Designing a minibinder against an AlpA family phage regulatory protein

The target is an AlpA family phage regulatory protein from Agarivorans sp. B2Z047, or possibly one domain of it.

Target sequence: MRFITLKEVLKKLSISRSALYLKIQTKQMPQPIKLGARRVAWLEHEIDEVIAILANGRSSDDIQRLVENQINTRKEMLIKMGLDQS

The site comprises target L6, R17, S18, A19, Y21, L22, I24, Q25 and T26 in helices, with S16 and R38 in loops. The binder is a helical, 93-residue protein that initially cannot be placed on the target with confidence.

Starting binder: NELREAFEFVLSNAARDLVYEVAPGAEREVEEFLKRLERALDSLSEKDIEEEFENFLKELGVSEKDIKEVMEEFSEFLSDLIGELAERAKAMQ

Predicted structure:
């Protein structure tokens, strides 16, 4: 897994900052991960998955399901490690 | 209501991004600024918001060069955001 910055995300998707945050607000993009008090990052593979689904012409509903699964996978990783329930 | 929430969410995140680039450590100040801005938002034009943000950067002691660069980016962002939300408002009619 690799963290990428806001600027890297904008470059990979070729979208504006406002478009990115609007997509996050409507669940068409995964929210960032907080790395510290003032820093956020995205998981590169999650962004690449959104790019792939867009490249295949999938619907808004398909994109929202992908993003929901990405967020659930984040939580499932912690459960498998035994950290979320301790 | 939904458009206002989207505007506030996007504006707040972009403002934080830009402030942290030129004033890393101003987290309390930017949150206080955003709260003040949010309370006054209904009475502020696009130009007013730009002026408020520029004055905030000056209060933080950001250099004139950095203020100029940040304000160019902020103005483009704000215009884009307002345009995007205006289009969404039309689609909801």
């Amino acid at each position: 897994m690799r963290f990428i910055t806001l600027k890297e995300v904008l470059k990979k998707l070729s979208i504006s900052r406002s478009a990115l945050y609007l997509k996050i607000q409507t669940k068409q993009m995964p929210q960032p991960i907080k790395l510290g008090a003032r820093r956020v990052a995205w998981l590169e593979h999650e962004i690449d998955e959104v790019i792939a689904i867009l490249a295949n012409g999938r619907s808004s509903d398909d994109i929202q399901r992908l993003v929901e699964n990405q967020i659930n996978t984040r939580k499932e990783m912690l459960i498998k490690m035994g950290l979320d329930q301790s | 209501n939904e458009l206002r929430e989207a505007f506030e969410f996007v504006l707040s995140n972009a403002a934080r991004d830009l402030v942290y680039e030129v004033a890393p450590g101003a987290e309390r100040e930017v949150e206080e600024f955003l709260k003040r801005l949010e309370r006054a938002l209904d009475s502020l034009s696009e130009k007013d918001i730009e002026e408020e943000f520029e004055n905030f950067l000056k209060e933080l002691g950001v250099s004139e060069k950095d203020i100029k660069e940040v304000m160019e980016e902020f103005s483009e962002f704000l215009s884009d955001l307002i345009g995007e939300l205006a289009e969404r408002a039309k689609a909801m009619q």

All structures and binding effects here are computed, and none is measured. Each mutant is made from the running best and compared with it, beginning with the starting binder.

Mutant 1. L18K with E21A reduces predicted binding. Both mutations lie in binder helix 1, adding a positive charge and removing a negative one. Neither binder docks reliably, so contacts cannot explain the difference, and the starting design stays.

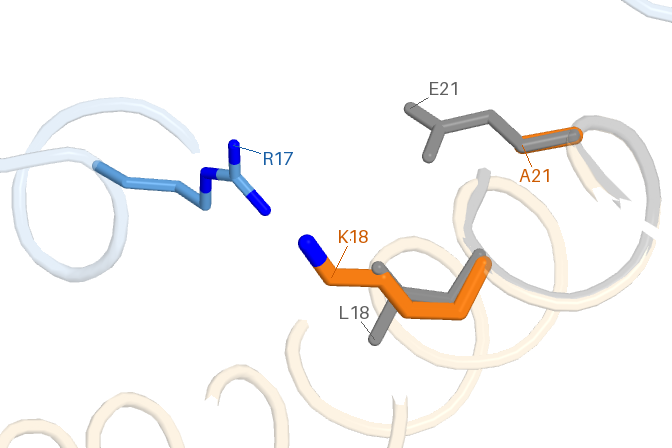
L18K and E21A near target R17, with the old binder laid onto the new pose; old side chains are gray, new ones orange and target residues blue. Only one of the repeated predictions is pictured each time, with dashes for its possible hydrogen bonds; a bond that most other predictions lack is treated as absent in the text.

Mutant 2. With D17Y and L81T, predicted affinity decreases. An acid in binder helix 1 becomes aromatic, and a leucine in helix 4 becomes smaller and more polar. Placement is still uncertain, leaving no dependable contacts to interpret, and both mutations are dropped.

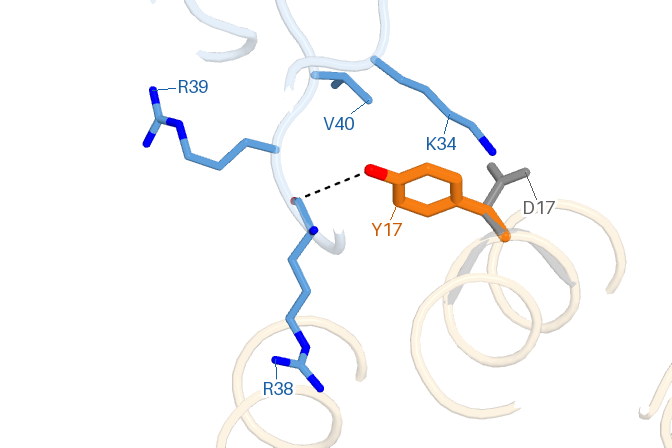
D17Y with target K34, R38, R39 and V40, the old binder laid onto the new pose.

Mutant 3. L18Y and E84M raise predicted affinity sharply, and a well-defined complex appears. In binder helix 1, Y18 lies against target R17 and hydrogen-bonds to it. In helix 4, M84 rests on target S18, A19 and L22. Tyrosine offers arginine both a flat ring and a hydroxyl, while flexible methionine plausibly suits the largely nonpolar A19 and L22 patch. The credit cannot be divided, and both mutations enter the running best.

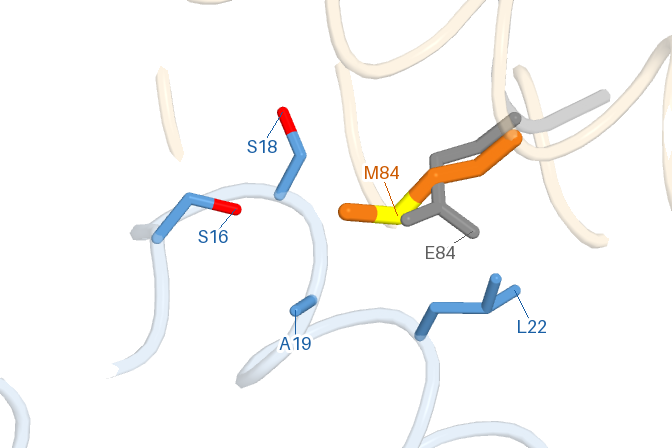
E84M with target S16, S18, A19 and L22.

Mutant 4. E27S with R88I is a much poorer predicted binder. Beforehand, E27 in binder helix 2 only grazes target A37, and R88 in helix 4 brushes target L22, Q25 and T26. With these long, charged side chains shortened, the binder no longer docks convincingly. Such light contacts do not explain so large a loss. The running best remains mutant 3.

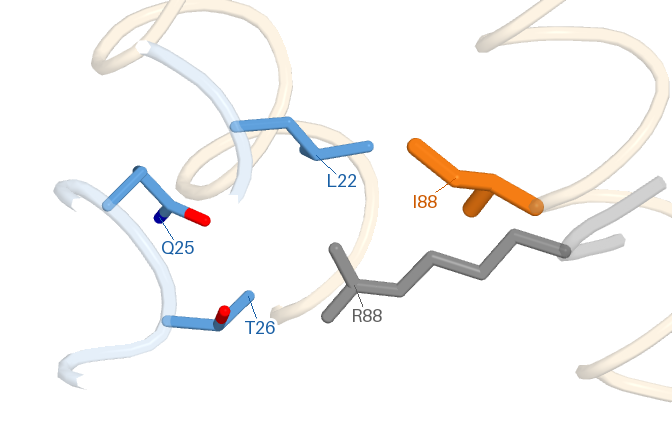
R88I with target L22, Q25 and T26, the mutant laid onto the earlier pose.

Mutant 5. Predicted binding is greatly reduced by D80P and L85D, both in binder helix 4. D80 hydrogen-bonds to target S16 and L85 sits against target L22, but the mutant has no reliable placement. Proline cannot make that side-chain bond and tends to disrupt helices, while aspartate puts charge beside a leucine. Either could be responsible, and neither is kept.

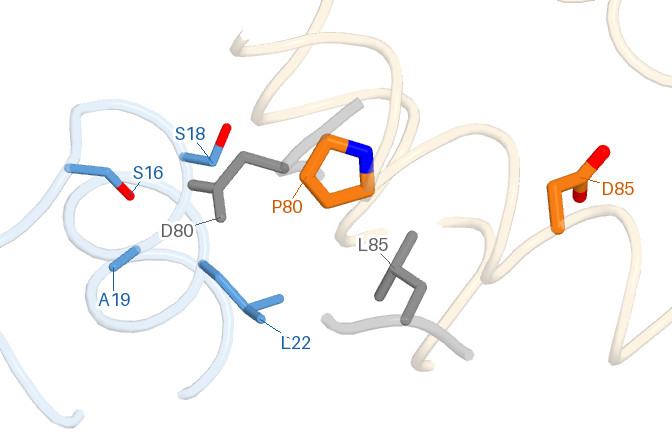
D80P and L85D with target S16, S18, A19 and L22, the mutant laid onto the earlier pose.

Mutant 6. For A14L and E21H in binder helix 1, predicted affinity falls steeply. In the running best, A14 lightly contacts target R17 and Y21, and E21 lies just within reach of target K7 and R17. The mutant's position is uncertain. Leucine may be too long for the gap, or losing an acid near two basic residues may be costly. The pair is discarded.

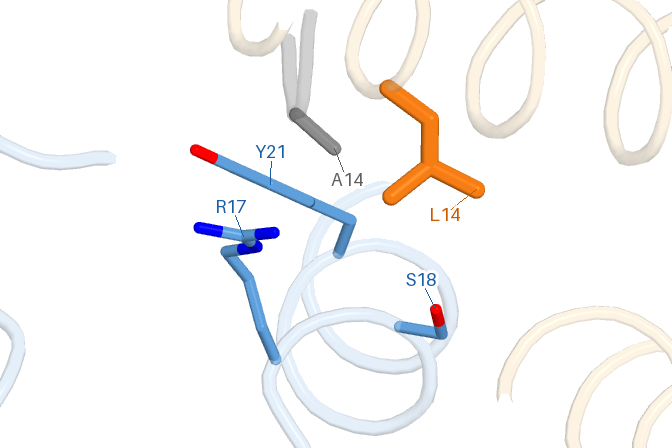
A14L with target R17, S18 and Y21.

Mutant 7. A6Y alone causes a large decrease in predicted affinity. This alanine in binder helix 1 skims target L22 and Q25, and with tyrosine the complex is no longer well defined. A likely reading is that the position has too little room for an aromatic ring. Alanine stays.

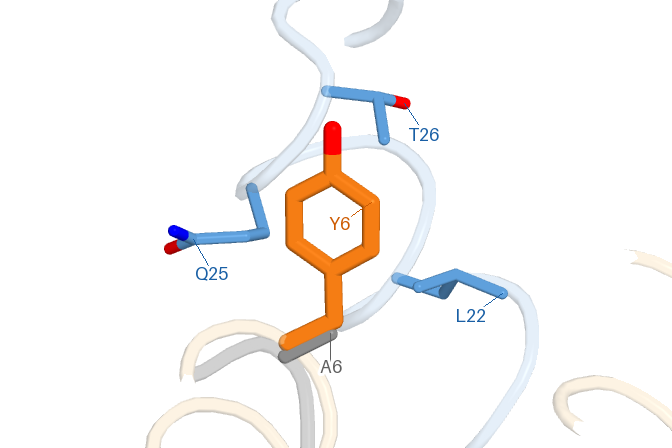
A6Y with target L22, Q25 and T26.

Mutant 8. Y18V with P24M gives a far poorer predicted binder. Valine lacks the ring and hydroxyl that binder Y18 presents to target R17. Methionine replaces a rigid proline, in the loop after helix 1, that leans on target R38. No dependable arrangement remains, possibly because both arginine contacts are disturbed at once. Mutant 3 is retained.

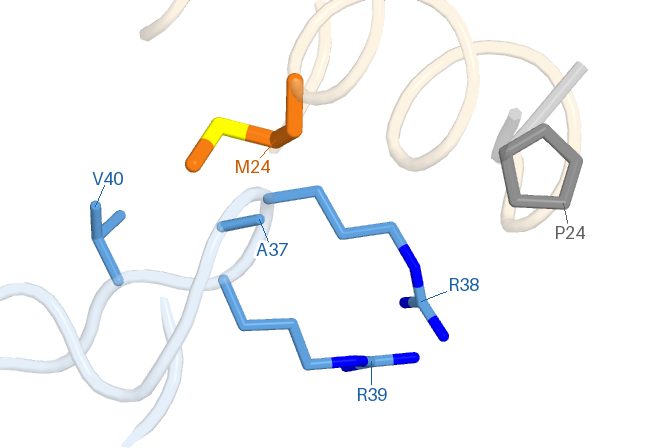
P24M with target A37, R38, R39 and V40, the mutant laid onto the earlier pose.

Mutant 9. E32R and M84D leave predicted binding essentially unchanged. Position 32 in binder helix 2 makes no persistent target contact with either residue. D84 still touches target L22 and now hydrogen-bonds to target S18, but gives up methionine's contact with A19. Hydrogen bonds from the binder's F77 backbone to target S18 and from D80 to target S16 also disappear. Gains and losses may cancel, and neither mutation is adopted.

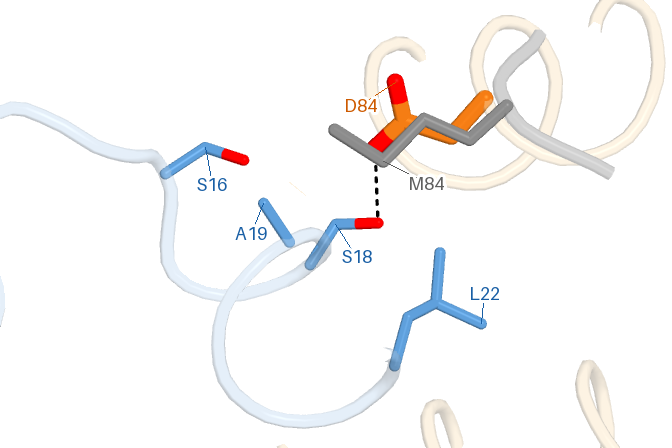
M84D with target S16, S18, A19 and L22.

Mutant 10. Predicted binding is improved by P24D and F77Q. In the binder loop, proline's simple contact with target R38 becomes a salt bridge from D24, and the backbone of neighbouring A23 gains a hydrogen bond to R38. In helix 4, F77 lies against target R17 and S18, with its backbone bonded to S18. Q77 keeps that bond and the R17 contact, and adds hydrogen bonds to the backbone of both target residues and to the S18 side chain. Both mutations appear to satisfy polar groups that nonpolar side chains could only cover. Their separate effects are unknown, and together they form the new running best.

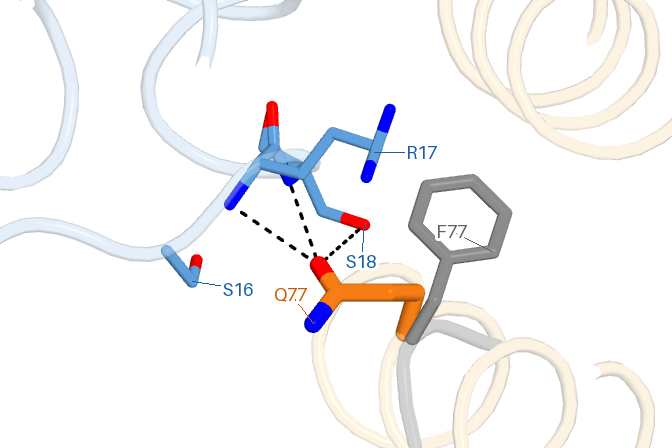
F77Q with target S16, R17 and S18.

Mutant 11. E5D makes no appreciable difference to predicted affinity. Either acid at this position in binder helix 1 makes only glancing contact with target Q25, so the shorter side chain probably has little to lose. The running best keeps E5.

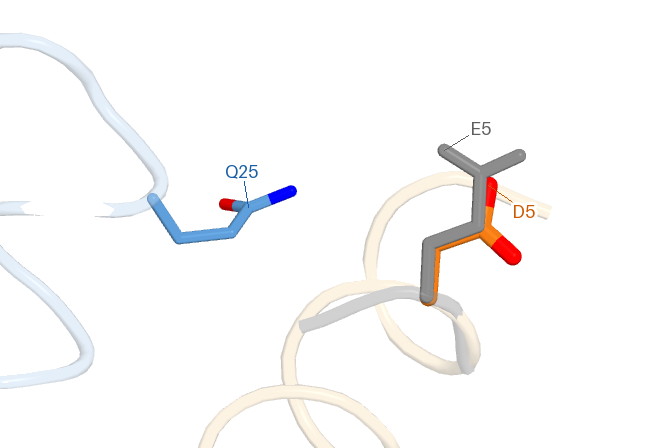
E5D with target Q25.

Mutant 12. With A14G and E27S, predicted affinity decreases markedly. Glycine removes the methyl group that just reaches target R17 and Y21, and may loosen binder helix 1. Serine shortens and neutralizes binder E27, which by now rests against target R38. The mutant cannot be positioned reliably and is set aside. E27S is shared with mutant 4, which casts suspicion on it without isolating it.

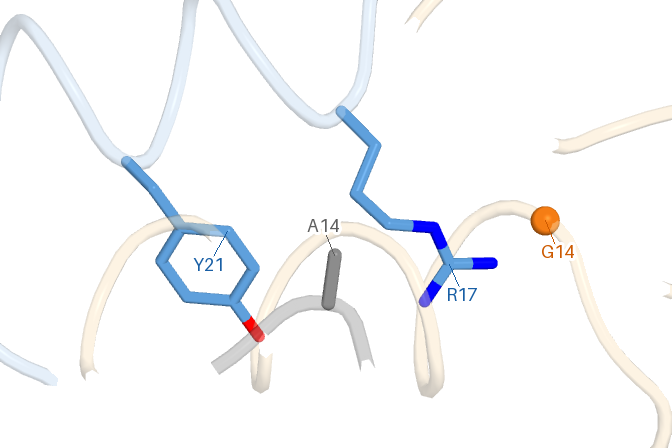
A14G with target R17 and Y21, the mutant laid onto the earlier pose.

Mutant 13. N13L and D80I strongly reduce predicted binding. In the running best, N13 in binder helix 1 lies against target Y21, and D80 hydrogen-bonds to target S16. Making both nonpolar leaves the docking unresolved. As in mutant 5, position 80 loses its hydrogen-bonding side chain, a plausible cause, although N13L may also contribute. Neither is carried forward.

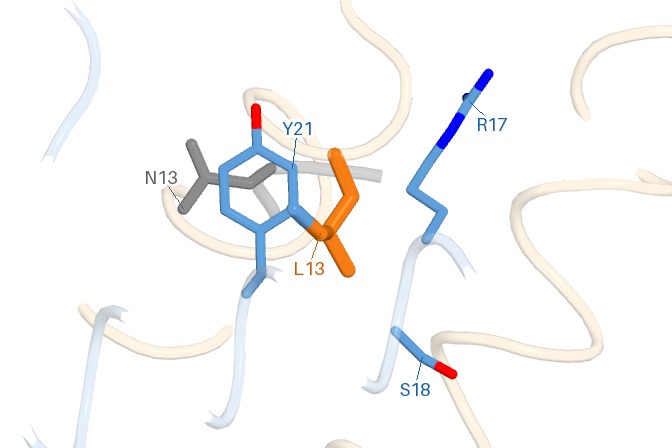
N13L with target R17, S18 and Y21.

Mutant 14. A14V is a better predicted binder. Where alanine hardly reaches target R17 and Y21, valine in binder helix 1 sits snugly against both. As the only mutation, it earns the credit, probably by filling a small gap. This fits the losses with glycine and leucine, which may be too small and too long, though each came with a second mutation. V14 joins the running best.

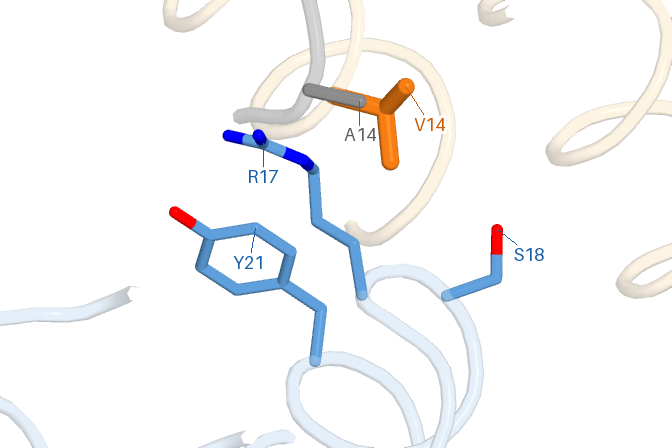
A14V with target R17, S18 and Y21.

Mutant 15. Predicted affinity falls substantially with A23V and E27Y. In the running best, the binder's A23 backbone hydrogen-bonds to target R38, and E27 forms a salt bridge with it. Neither replacement keeps a lasting target contact. The binder shifts, and its Y20 backbone bond and D24 salt bridge to R38 vanish too. The contacts around this arginine seem to depend on one another, and the mutant is rejected.

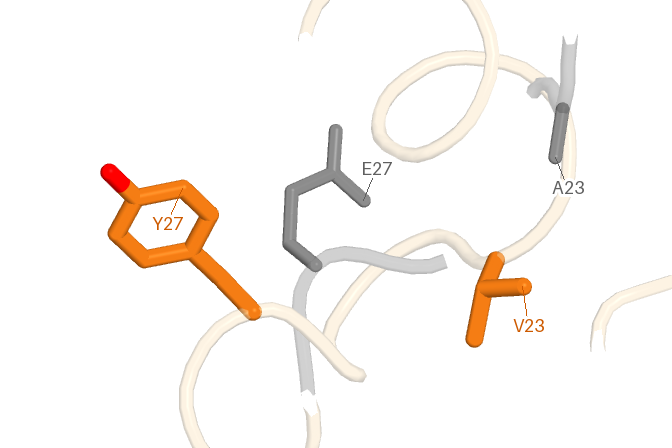
E27Y and A23V, with the old binder laid onto the new pose and no target residue close enough to draw.

Mutant 16. Y20F with E32R greatly reduces predicted binding. Y20 in binder helix 1 lies against target R38 and bonds to it through the backbone, while E32 has no regular target partner. The mutant lacks a trustworthy placement. Contacts do not explain this well, since phenylalanine retains both ring and backbone, and E32R was tolerated in mutant 9. Mutant 14 remains the running best.

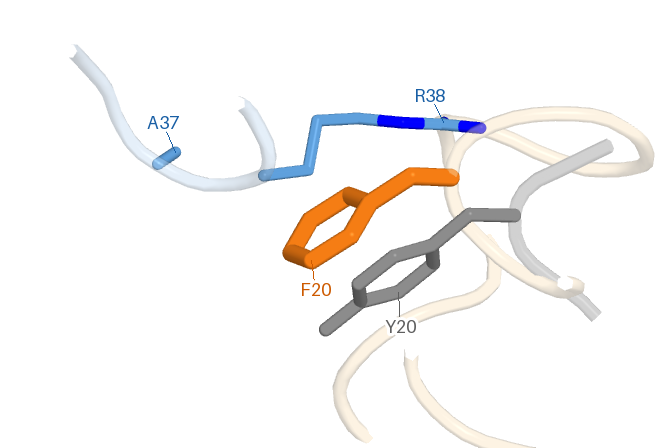
Y20F with target A37 and R38, the mutant laid onto the earlier pose.

Mutant 17. Y20F with L41I leaves predicted affinity about level. Binder F20 preserves both the packing and the backbone hydrogen bond with target R38, and position 41 in helix 2 has no sustained target contact before or after. The tyrosine hydroxyl therefore looks dispensable here. The loss in mutant 16 may come from E32R in that setting or from the combination. The running best is not replaced.

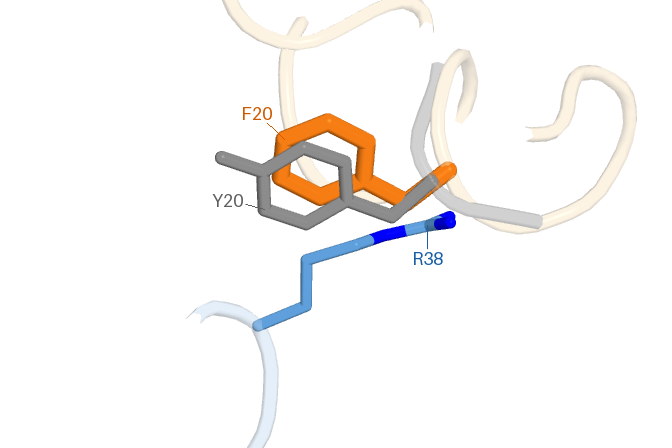
Y20F with target R38.

The best design overall is mutant 14, which carries A14V, L18Y, P24D, F77Q and E84M. It is a far better predicted binder than the start, with a confidently modelled interface.

Final binder: NELREAFEFVLSNVARDYVYEVADGAEREVEEFLKRLERALDSLSEKDIEEEFENFLKELGVSEKDIKEVMEEFSEQLSDLIGMLAERAKAMQ

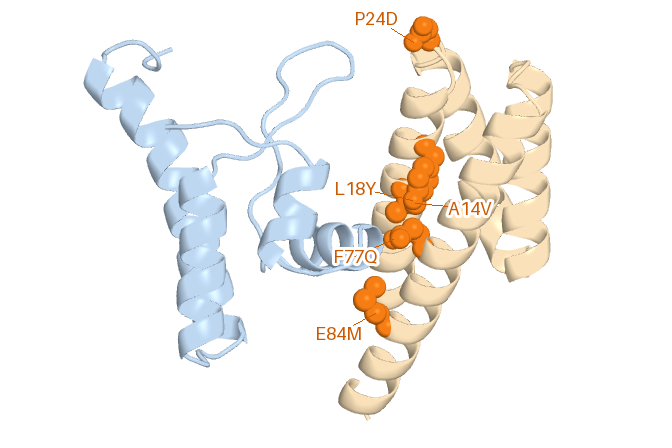
The whole final complex, with the target pale blue, the binder pale orange and side chains that differ from the start as orange spheres.

The predictions favor a binder whose helix 1 covers the target helix around R17 and Y21. Binder F9 and V10 supply nonpolar contact across target S18, Y21, L22, I24 and Q25, while N13 and a compact, branched V14 meet Y21. Target R17 is best served by packing from binder V14 and Y18 and salt bridges from binder D17 and E21, with D17 also hydrogen-bonding to target Y21.

At target R38, the predictions favor acids at binder positions 24 and 27, an aromatic ring at 20, and a loop shape that lets the backbones of 20 and 23 form hydrogen bonds. Along helix 4, they favor glutamine at 77 and aspartate at 80 for the polar groups of target S16, R17 and S18, then methionine at 84 and leucine at 85 against target L22. Aspartate also appears tolerable at 84.

The clearest thing to avoid is a bulky ring at binder position 6. Paired mutations also argue, less directly, against removing the acids at 21, 27 or 80, losing the tyrosine at 18, charging position 85, or placing glycine or leucine at 14.